# A nanobody against a STAS/SEC14 domain-containing protein

The target was a STAS/SEC14 domain-containing protein from Bacteroidota, possibly just one domain of it.

Target sequence: MKNNLLYKIKKDSKGDYLYIKSDDIITLESKINLLESFKNNKALPRNLRIFDSAGSSKLSFTLSGVRELMKKATEVTEEFDSIKYAIILNTALYVAYVIFAETITANSKFSIKVFSTLKAAKIWLEK

The site lay near its N-terminus, taking in a loop (N3 to L5), the strand that follows, and a neighbouring helix and loop (N33 to L44). The binder was a 126-residue nanobody, numbered here sequentially rather than by an antibody scheme.

Starting design: QVQLVESGGGLVQAGGSLRLSCAASGRSVVLFGMGWFRQAPGKEREIVGAIRLADDKTYYADSVRGRVTISRDYAQNTVYLQMNSLKPEDTAVYYCAATSWYYVNVPTEPEEYEYWGQGTQVTVSS

This is the structural model for those sequences.
């Protein structure tokens, strides 16, 4: 059984943020485990900023999985003041999945956006 | 840049106890895991025990279960390995290791650790 790597803390001019290096294949289970880990880590800031370097990663779940994941994300975010989740993805299909996620979470404290470049993602996270 | 310094090794008679210490120093790196590995001559490095620092979840190898305890200092930069009821087969060089990554489970594989100490010799005489 492979022990999945979730995140590390990095620092920028605005403070601490989470750095995630996504696996080549992203599963629903892996992202559920990630979200659950936020509840267990008292070191996390109340305004959590997340940078997910997924790049060419493949998502192994469907749009119904995206809906399930975003429901979990908004529930976990109740423990925080806000969560901002920037994900870098280059595959058109999976960019569409994240845009769908962005739409269904638009009025919540959990924000997710997809970017094609590191620079754009970092600018958004620093707002 | 994390530096790990082990201490507390030495020679002890079978049935005795030792407490190993691992002091972590280094700026700007948040650690999420620390563990103890050991390597006897001619053998591969193996896990002894580890702790996930965010929630103090621990793991102990079957070969030492019930005889070792990992604890940490309130200052959060020192981890201890208390070893009791020592046996000659516990003779090895003991290494402290640390990682800045948060893993789903307590990391038990050497490849999951980024930083390593120089090792401290534990010798258990019969």
């Amino acid at each position: 059984m492979k022990n999945n790597l979730l995140y590390k803390i990095k620092k920028d001019s605005k403070g601490d943020y989470l750095y995630i290096k996504s696996d080549d294949i992203i599963t629903l289970e892996s992202k559920i485990n990630l979200l659950e880990s936020f509840k267990n880590n008292k070191a996390l800031p109340r305004n959590l900023r997340i940078f997910d370097s997924a790049g060419s990663s493949k998502l192994s779940f469907t749009l119904s999985g995206v809906r399930e994941l975003m429901k979990k994300a908004t529930e976990v975010t109740e423990e925080f003041d806000s969560i901002k989740y920037a994900i870098i993805l280059n595959t058109a299909l999976y960019v569409a999945y994240v845009i769908f996620a962005e739409t269904i979470t638009a009025n919540s404290k959990f924000s997710i956006k997809v970017f094609s470049t590191l620079k754009a993602a970092k600018i958004w996270l620093e707002k | 840049q994390v530096q790990l310094v082990e201490s507390g090794g030495g020679l002890v008679q079978a049935g005795g106890s030792l407490r190993l210490s691992c002091a972590a120093s280094g700026r700007s790196v948040v650690l999420f895991g620390m563990g103890w590995f050991r390597q006897a001559p001619g053998k591969e490095r193996e896990i002894v025990g580890a702790i996930r620092l965010a929630d103090d979840k621990t793991y102990y190898a079957d070969s030492v279960r019930g005889r070792v305890t990992i604890s940490r200092d309130y200052a959060q930069n020192t981890v201890y390995l208390q070893m009791n009821s020592l046996k000659p087969e516990d003779t090895a060089v003991y290494y402290c290791a640390a990682t800045s990554w948060y893993y789903v489970n307590v990391p038990t594989e050497p490849e999951e650790y980024e930083y390593w100490g120089q090792g401290t010799q534990v010798t258990v005489s019969s």

The binder's CDR3 ran alongside the target strand, with backbone hydrogen bonds from binder Y102 and V104, while CDR1 lay against target Y7, I9 and N41. Every structure and effect described here came from computational prediction, not from measurement. Each variant was built on the best design so far and compared with it.

## CDR3 and the loops around it

With W101L and P107G in CDR3, the predicted affinity fell. Binder W101 had rested against target L5, Y7, K8 and Y19, whereas leucine reached only L5 and K8. Target K8 also lost its hydrogen bond to binder S100 and its salt bridge to E114. Position 107 only grazed target N3 either way, though glycine may have loosened the loop. Neither change could be blamed individually.

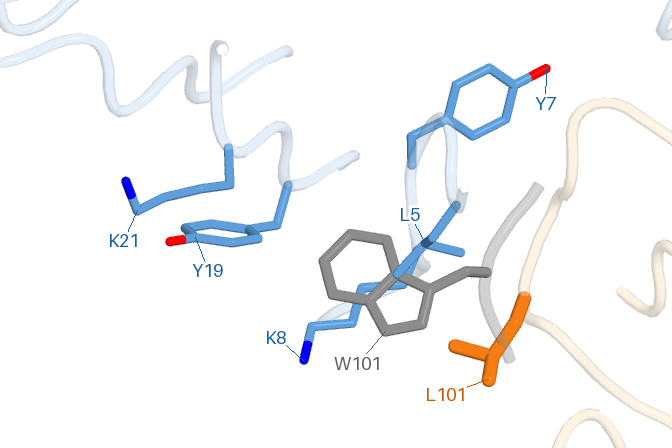
W101L beside target L5, Y7, K8, Y19 and K21, with the old side chain gray, the new one orange and target residues blue. The close-ups each come from a single predicted structure, whose polar contacts are dashed; the discussion ignores those that don't recur across predictions.

The sequence containing L53P, in CDR2, was predicted to bind far more loosely. Binder L53 had made no lasting contact with the target, so lost contacts did not explain this. The variant had no reliable pose, and proline's restricted backbone may have disturbed CDR2 in this setting.

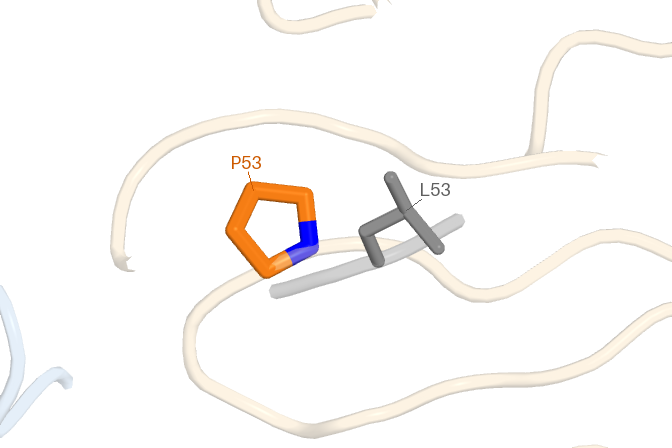
L53P, with no target residue near enough to be drawn.

The computed verdict on S28D, in CDR1, was that it was inconsequential. Serine and aspartate both only brushed target K11. An acid near a lysine can form a salt bridge, but none appeared, and the starting design stayed.

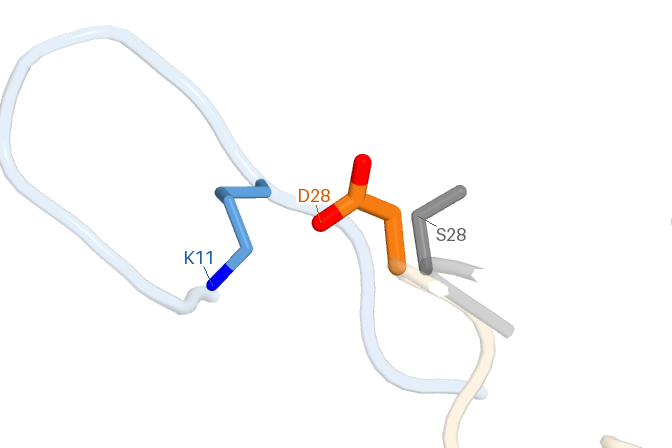
S28D near target K11.

For this binder, S100L with Y102F greatly hindered predicted binding. Phenylalanine kept the tyrosine's backbone bonds to target L6 and Y7 and its contacts with those residues and S37. Leucine leaned on target K8 without serine's hydrogen bond, and the salt bridge from binder E114 vanished. Lost polar partners for K8 were a plausible cause, although the changes were not separated.

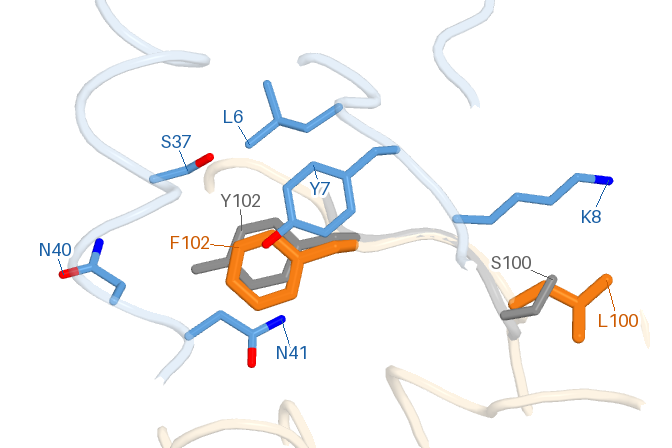
Y102F and S100L among target L6, Y7, K8, S37, N40 and N41.

The modelled effect of F32N, in CDR1, was unfavorable. The ring of binder F32 had covered target Y7, I9 and N41, while asparagine only skimmed K8 and I9. A small polar side chain probably could not bury this partly hydrophobic patch.

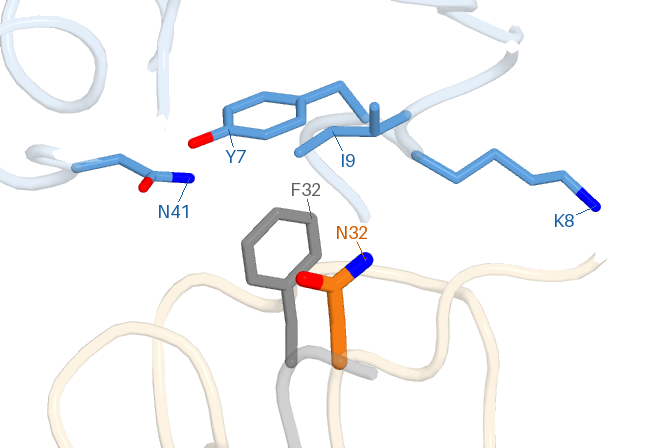
F32N facing target Y7, K8, I9 and N41.

Swapping in D55L and P107H gave a far weaker binder in the prediction. In CDR2, position 55 lost its faint touch on target N40, while position 107 traded a glancing contact with target N3 for one with N4. Such small differences did not explain the drop. Both variants that replaced P107 fared badly, perhaps because it shaped CDR3, but each carried a second change.

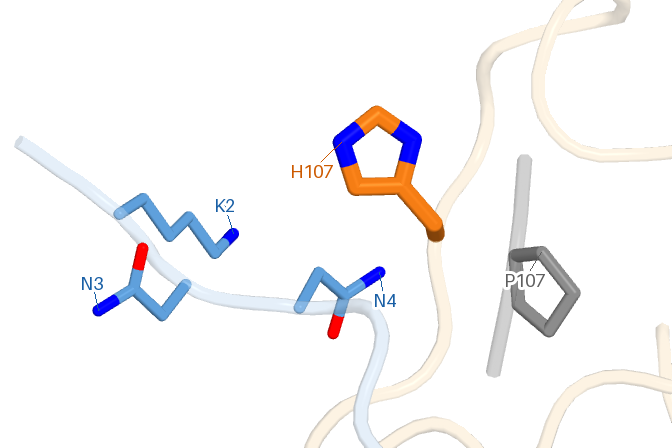
P107H near target K2, N3 and N4.

## CDR3 along the target strand

With V104L, the computed affinity rose. Leucine kept valine's backbone bond to target N4 and its contacts with N4 and L6, and also reached N33 on the helix. The extra length probably filled space between strand and helix. This variant became the best design so far.

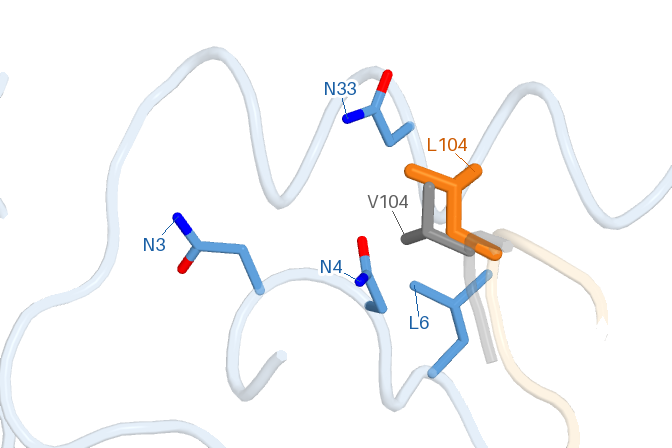
V104L among target N3, N4, L6 and N33.

The sequence containing Y102K and Y103H was predicted to bind about as tightly, and was not kept. Lysine preserved the backbone bonds and contacts with target L6 and Y7 but lost S37, while histidine still lay against target L5. Binder A54 lost its contact with target N41. Lysine's long aliphatic stem may have stood in for part of the ring.

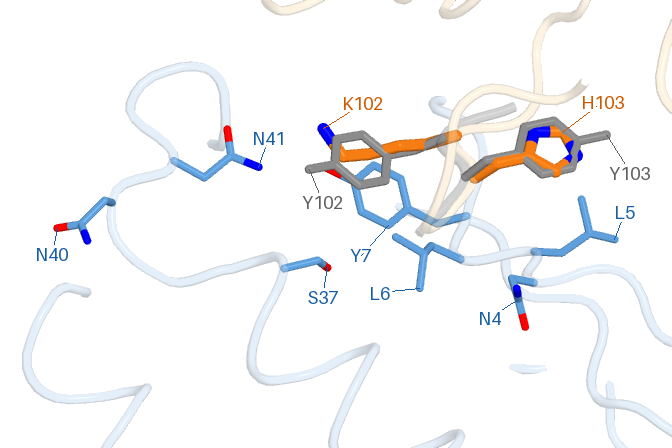
Y102K and Y103H with target N4 to Y7, S37, N40 and N41.

## CDR2 and the middle of CDR3

The variant with A54G and W101L was computed to be beneficial. Alanine had pressed against target N41, whereas glycine sat lightly beside N40, N41 and K42. Leucine again gave up target Y7 and Y19, and target K8 again lost its bonds to binder S100 and E114. In CDR1, however, the S28 backbone bonded to target K11 and F32 reached target L44.

Both changes were carried forward. W101L had earlier been part of a losing pair, so its value could not be judged apart from its companions. Removing the methyl group at 54 may have let the binder settle differently.

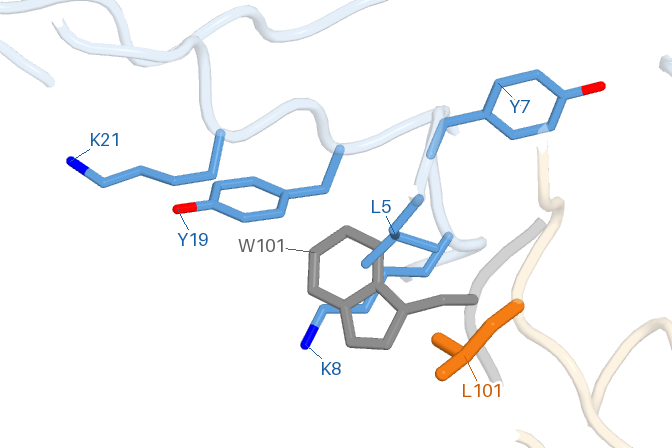
W101L beside target L5, Y7, K8, Y19 and K21.

For this binder, G54S with L101P was neutral in the prediction, and was not kept. Serine stayed in light contact with target N40 and N41, and proline touched target K8 but not L5. The two new CDR1 contacts disappeared, as did the backbone bond from binder N105 to target N3. The contacts did not show why these losses cost so little.

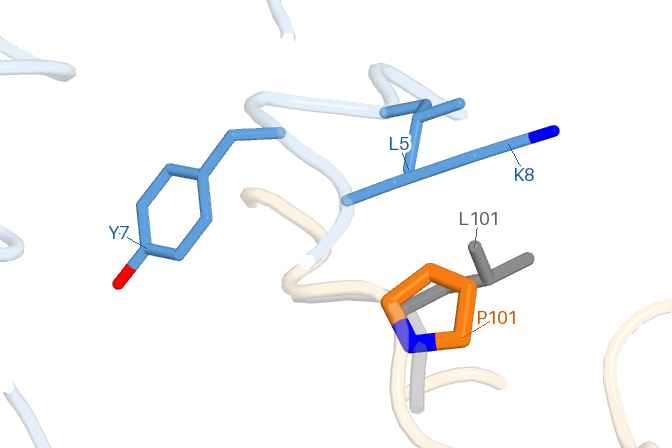
L101P with target L5, Y7 and K8.

The predicted effect of Y102H with Y103I was strongly unfavorable. The two tyrosines had together covered target N3, L5, L6, Y7 and S37, but the variant could not be placed with confidence, leaving its contacts unknown. Since lysine and histidine had been tolerated there earlier, tyrosine itself did not seem essential.

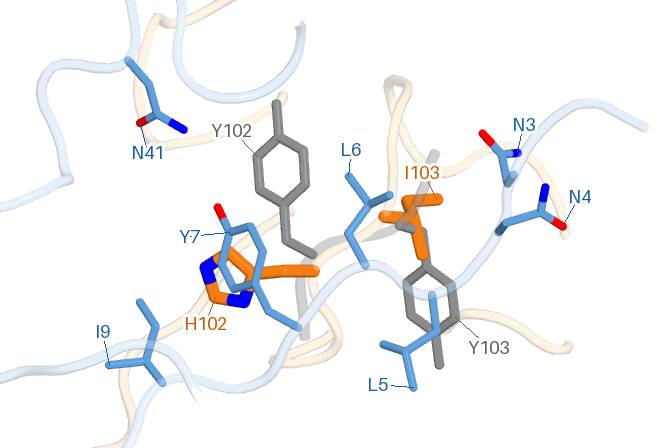
Y102H and Y103I with target N3 to Y7, I9 and N41.

Swapping in L101Y and Y102D left a much weaker predicted binder, again without a trustworthy pose. Binder L101 had touched target L5 and K8, and Y102 had paired with the target strand. Aspartate is short, charged and a poor strand former, so it may have suited target L6 and Y7 badly, though added bulk at 101 could also have contributed.

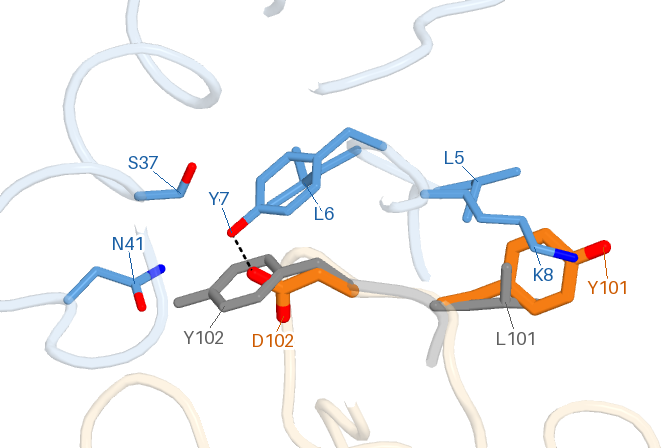
Y102D and L101Y with target L5 to K8, S37 and N41.

With G54F alone, the modelled affinity fell sharply. The ring pressed on target N41, where glycine had only skirted N40 to K42. The backbone of binder L104 gained a bond to target N3, but binder S28 and F32 lost their holds on target K11 and L44. With glycine and serine both accommodated at 54, this suggested there was little room for bulk.

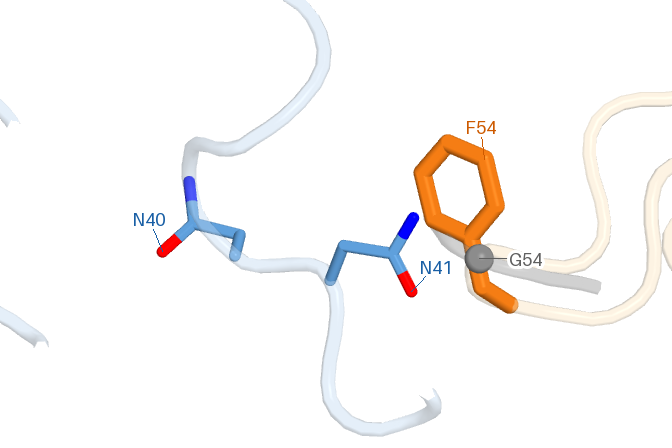
G54F against target N40 and N41.

The sequence containing L53P and L104Q was predicted to bind more tightly, and became the best design so far. Glutamine kept the backbone bond to target N4 and replaced leucine's nonpolar contacts at L6 and N33 with a hydrogen bond to N33, a natural pairing of two amides. Proline just reached target N41, where L53 had made no stable contact.

CDR1 also rearranged. Binder R27 formed a salt bridge with target D16, and L31 settled against target I9 and D16, while F32 left target Y7 and I9 and S28 lost its bond to target K11. L53P had been very harmful in the starting design, so either glutamine outweighed it or the intervening changes, perhaps the adjacent G54, accommodated it.

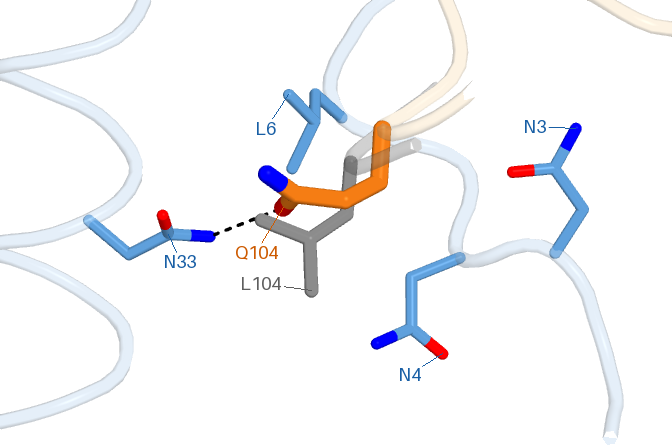
L104Q among target N3, N4, L6 and N33.

The computed verdict on G54F with Y102W was strongly detrimental. Binder G54 had lain lightly along target N40 to A43, and Y102 now also touched target N41, so both larger rings may have crowded the same spot. The pose was too uncertain to check this, and G54F had already been damaging alone.

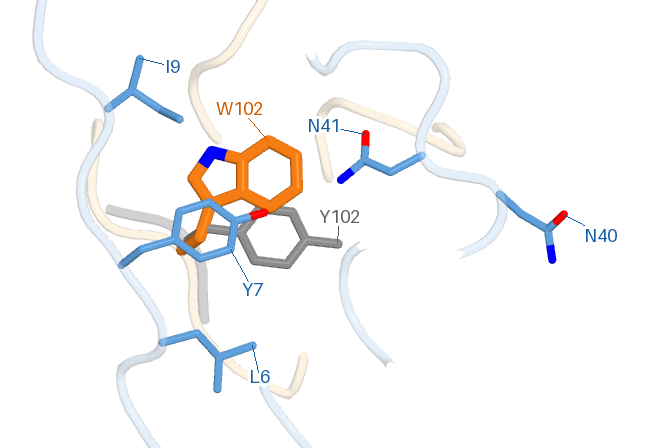
Y102W with target L6, Y7, I9, N40 and N41.

## CDR1 and the flanks of the strand pairing

For this binder, R27L with E112D severely hindered predicted binding. Arginine had bridged to target D16 while lying against the like-charged K11, and glutamate had hydrogen-bonded to target N3. Neither replacement held any contact, probably because leucine lacked the charge and aspartate the reach. Binder L31 also left target L44, and a new backbone bond from binder D55 to target N40 did not compensate. Either change could have dominated.

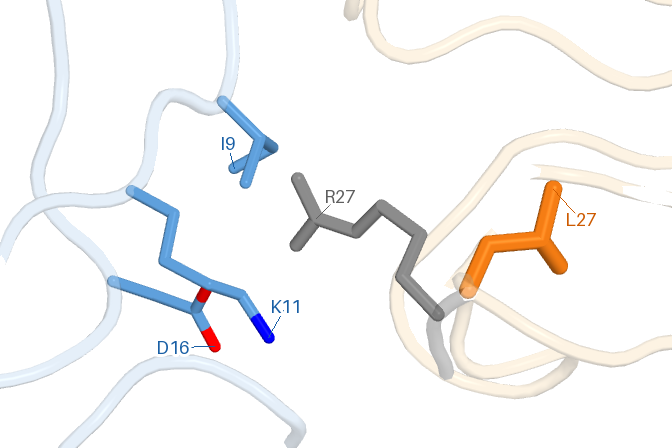
R27L near target I9, K11 and D16.

The modelled effect of restoring the original residues with G54A and L101W was strongly unfavorable. Alanine again pressed on target N41, and tryptophan regained target Y7 and Y19. Binder S100 came against target K8, while Q104 switched its side-chain bond from target N33 to N4. Broader contact at these two positions thus came with a worse outcome, perhaps because it shifted the rest of the interface.

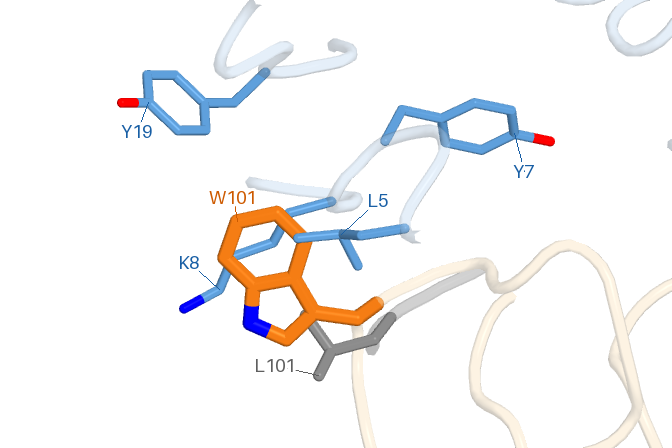
L101W with target L5, Y7, K8 and Y19.

Swapping in S100G produced a far weaker predicted binder. Binder S100 had by now been making a backbone bond to target I9, whereas glycine only hovered near Y7, K8 and I9. Binder L31 lost target I9, D16 and A43. A new salt bridge from binder D56 to target K42, and Y102 contacts with target I9 and A43, did not make up for this. Glycine's flexibility probably frayed the end of the strand pairing.

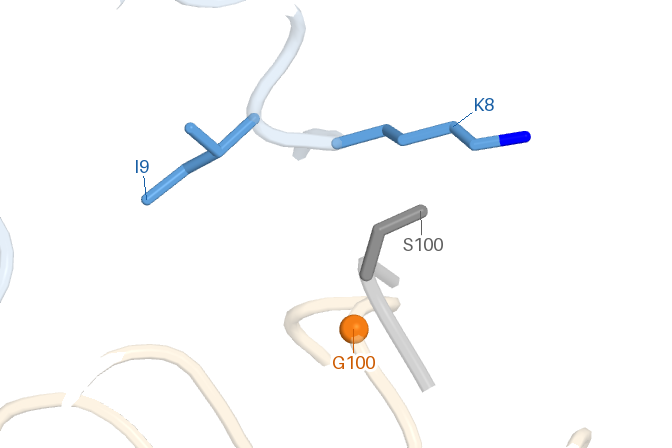
S100G beside target K8 and I9.

## The whole interface

The best design overall carried L53P, A54G, W101L and V104Q, the last reached by way of leucine. It had a confidently modelled interface and was predicted to bind far better than the starting design.

Final design: QVQLVESGGGLVQAGGSLRLSCAASGRSVVLFGMGWFRQAPGKEREIVGAIRPGDDKTYYADSVRGRVTISRDYAQNTVYLQMNSLKPEDTAVYYCAATSLYYQNVPTEPEEYEYWGQGTQVTVSS

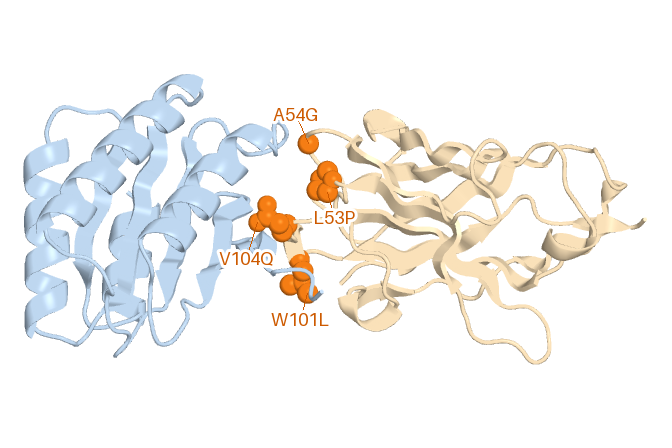
The final complex, with the target pale blue, the binder pale orange and side chains that differ from the start as orange spheres.

The predictions favored a CDR3 that paired backbone to backbone with the target, from binder 100, 102 and 104 to target I9, L6 and Y7, and N4. Serine suited 100. Leucine at 101 covered target L5 and K8, and worked well together with glycine at 54. Tyrosines served at 102 and 103, although a lysine and histidine pair was tolerated. Position 104 favored enough length to reach target N33, through leucine or, alongside P53, glutamine.

Around that core, the favored design held target N3 with binder N105 and E112, and target D16 with the positive charge of R27. It also covered target I9 with a hydrophobic CDR1 side chain, first F32 and later L31.

The predictions argued against bulk at 54, glycine at 100 and, in the starting design, asparagine at 32 or proline alone at 53. On weaker evidence from paired changes, they also discouraged leucine at 100, aspartate, histidine or tryptophan at 102, and replacing R27, P107 or E112.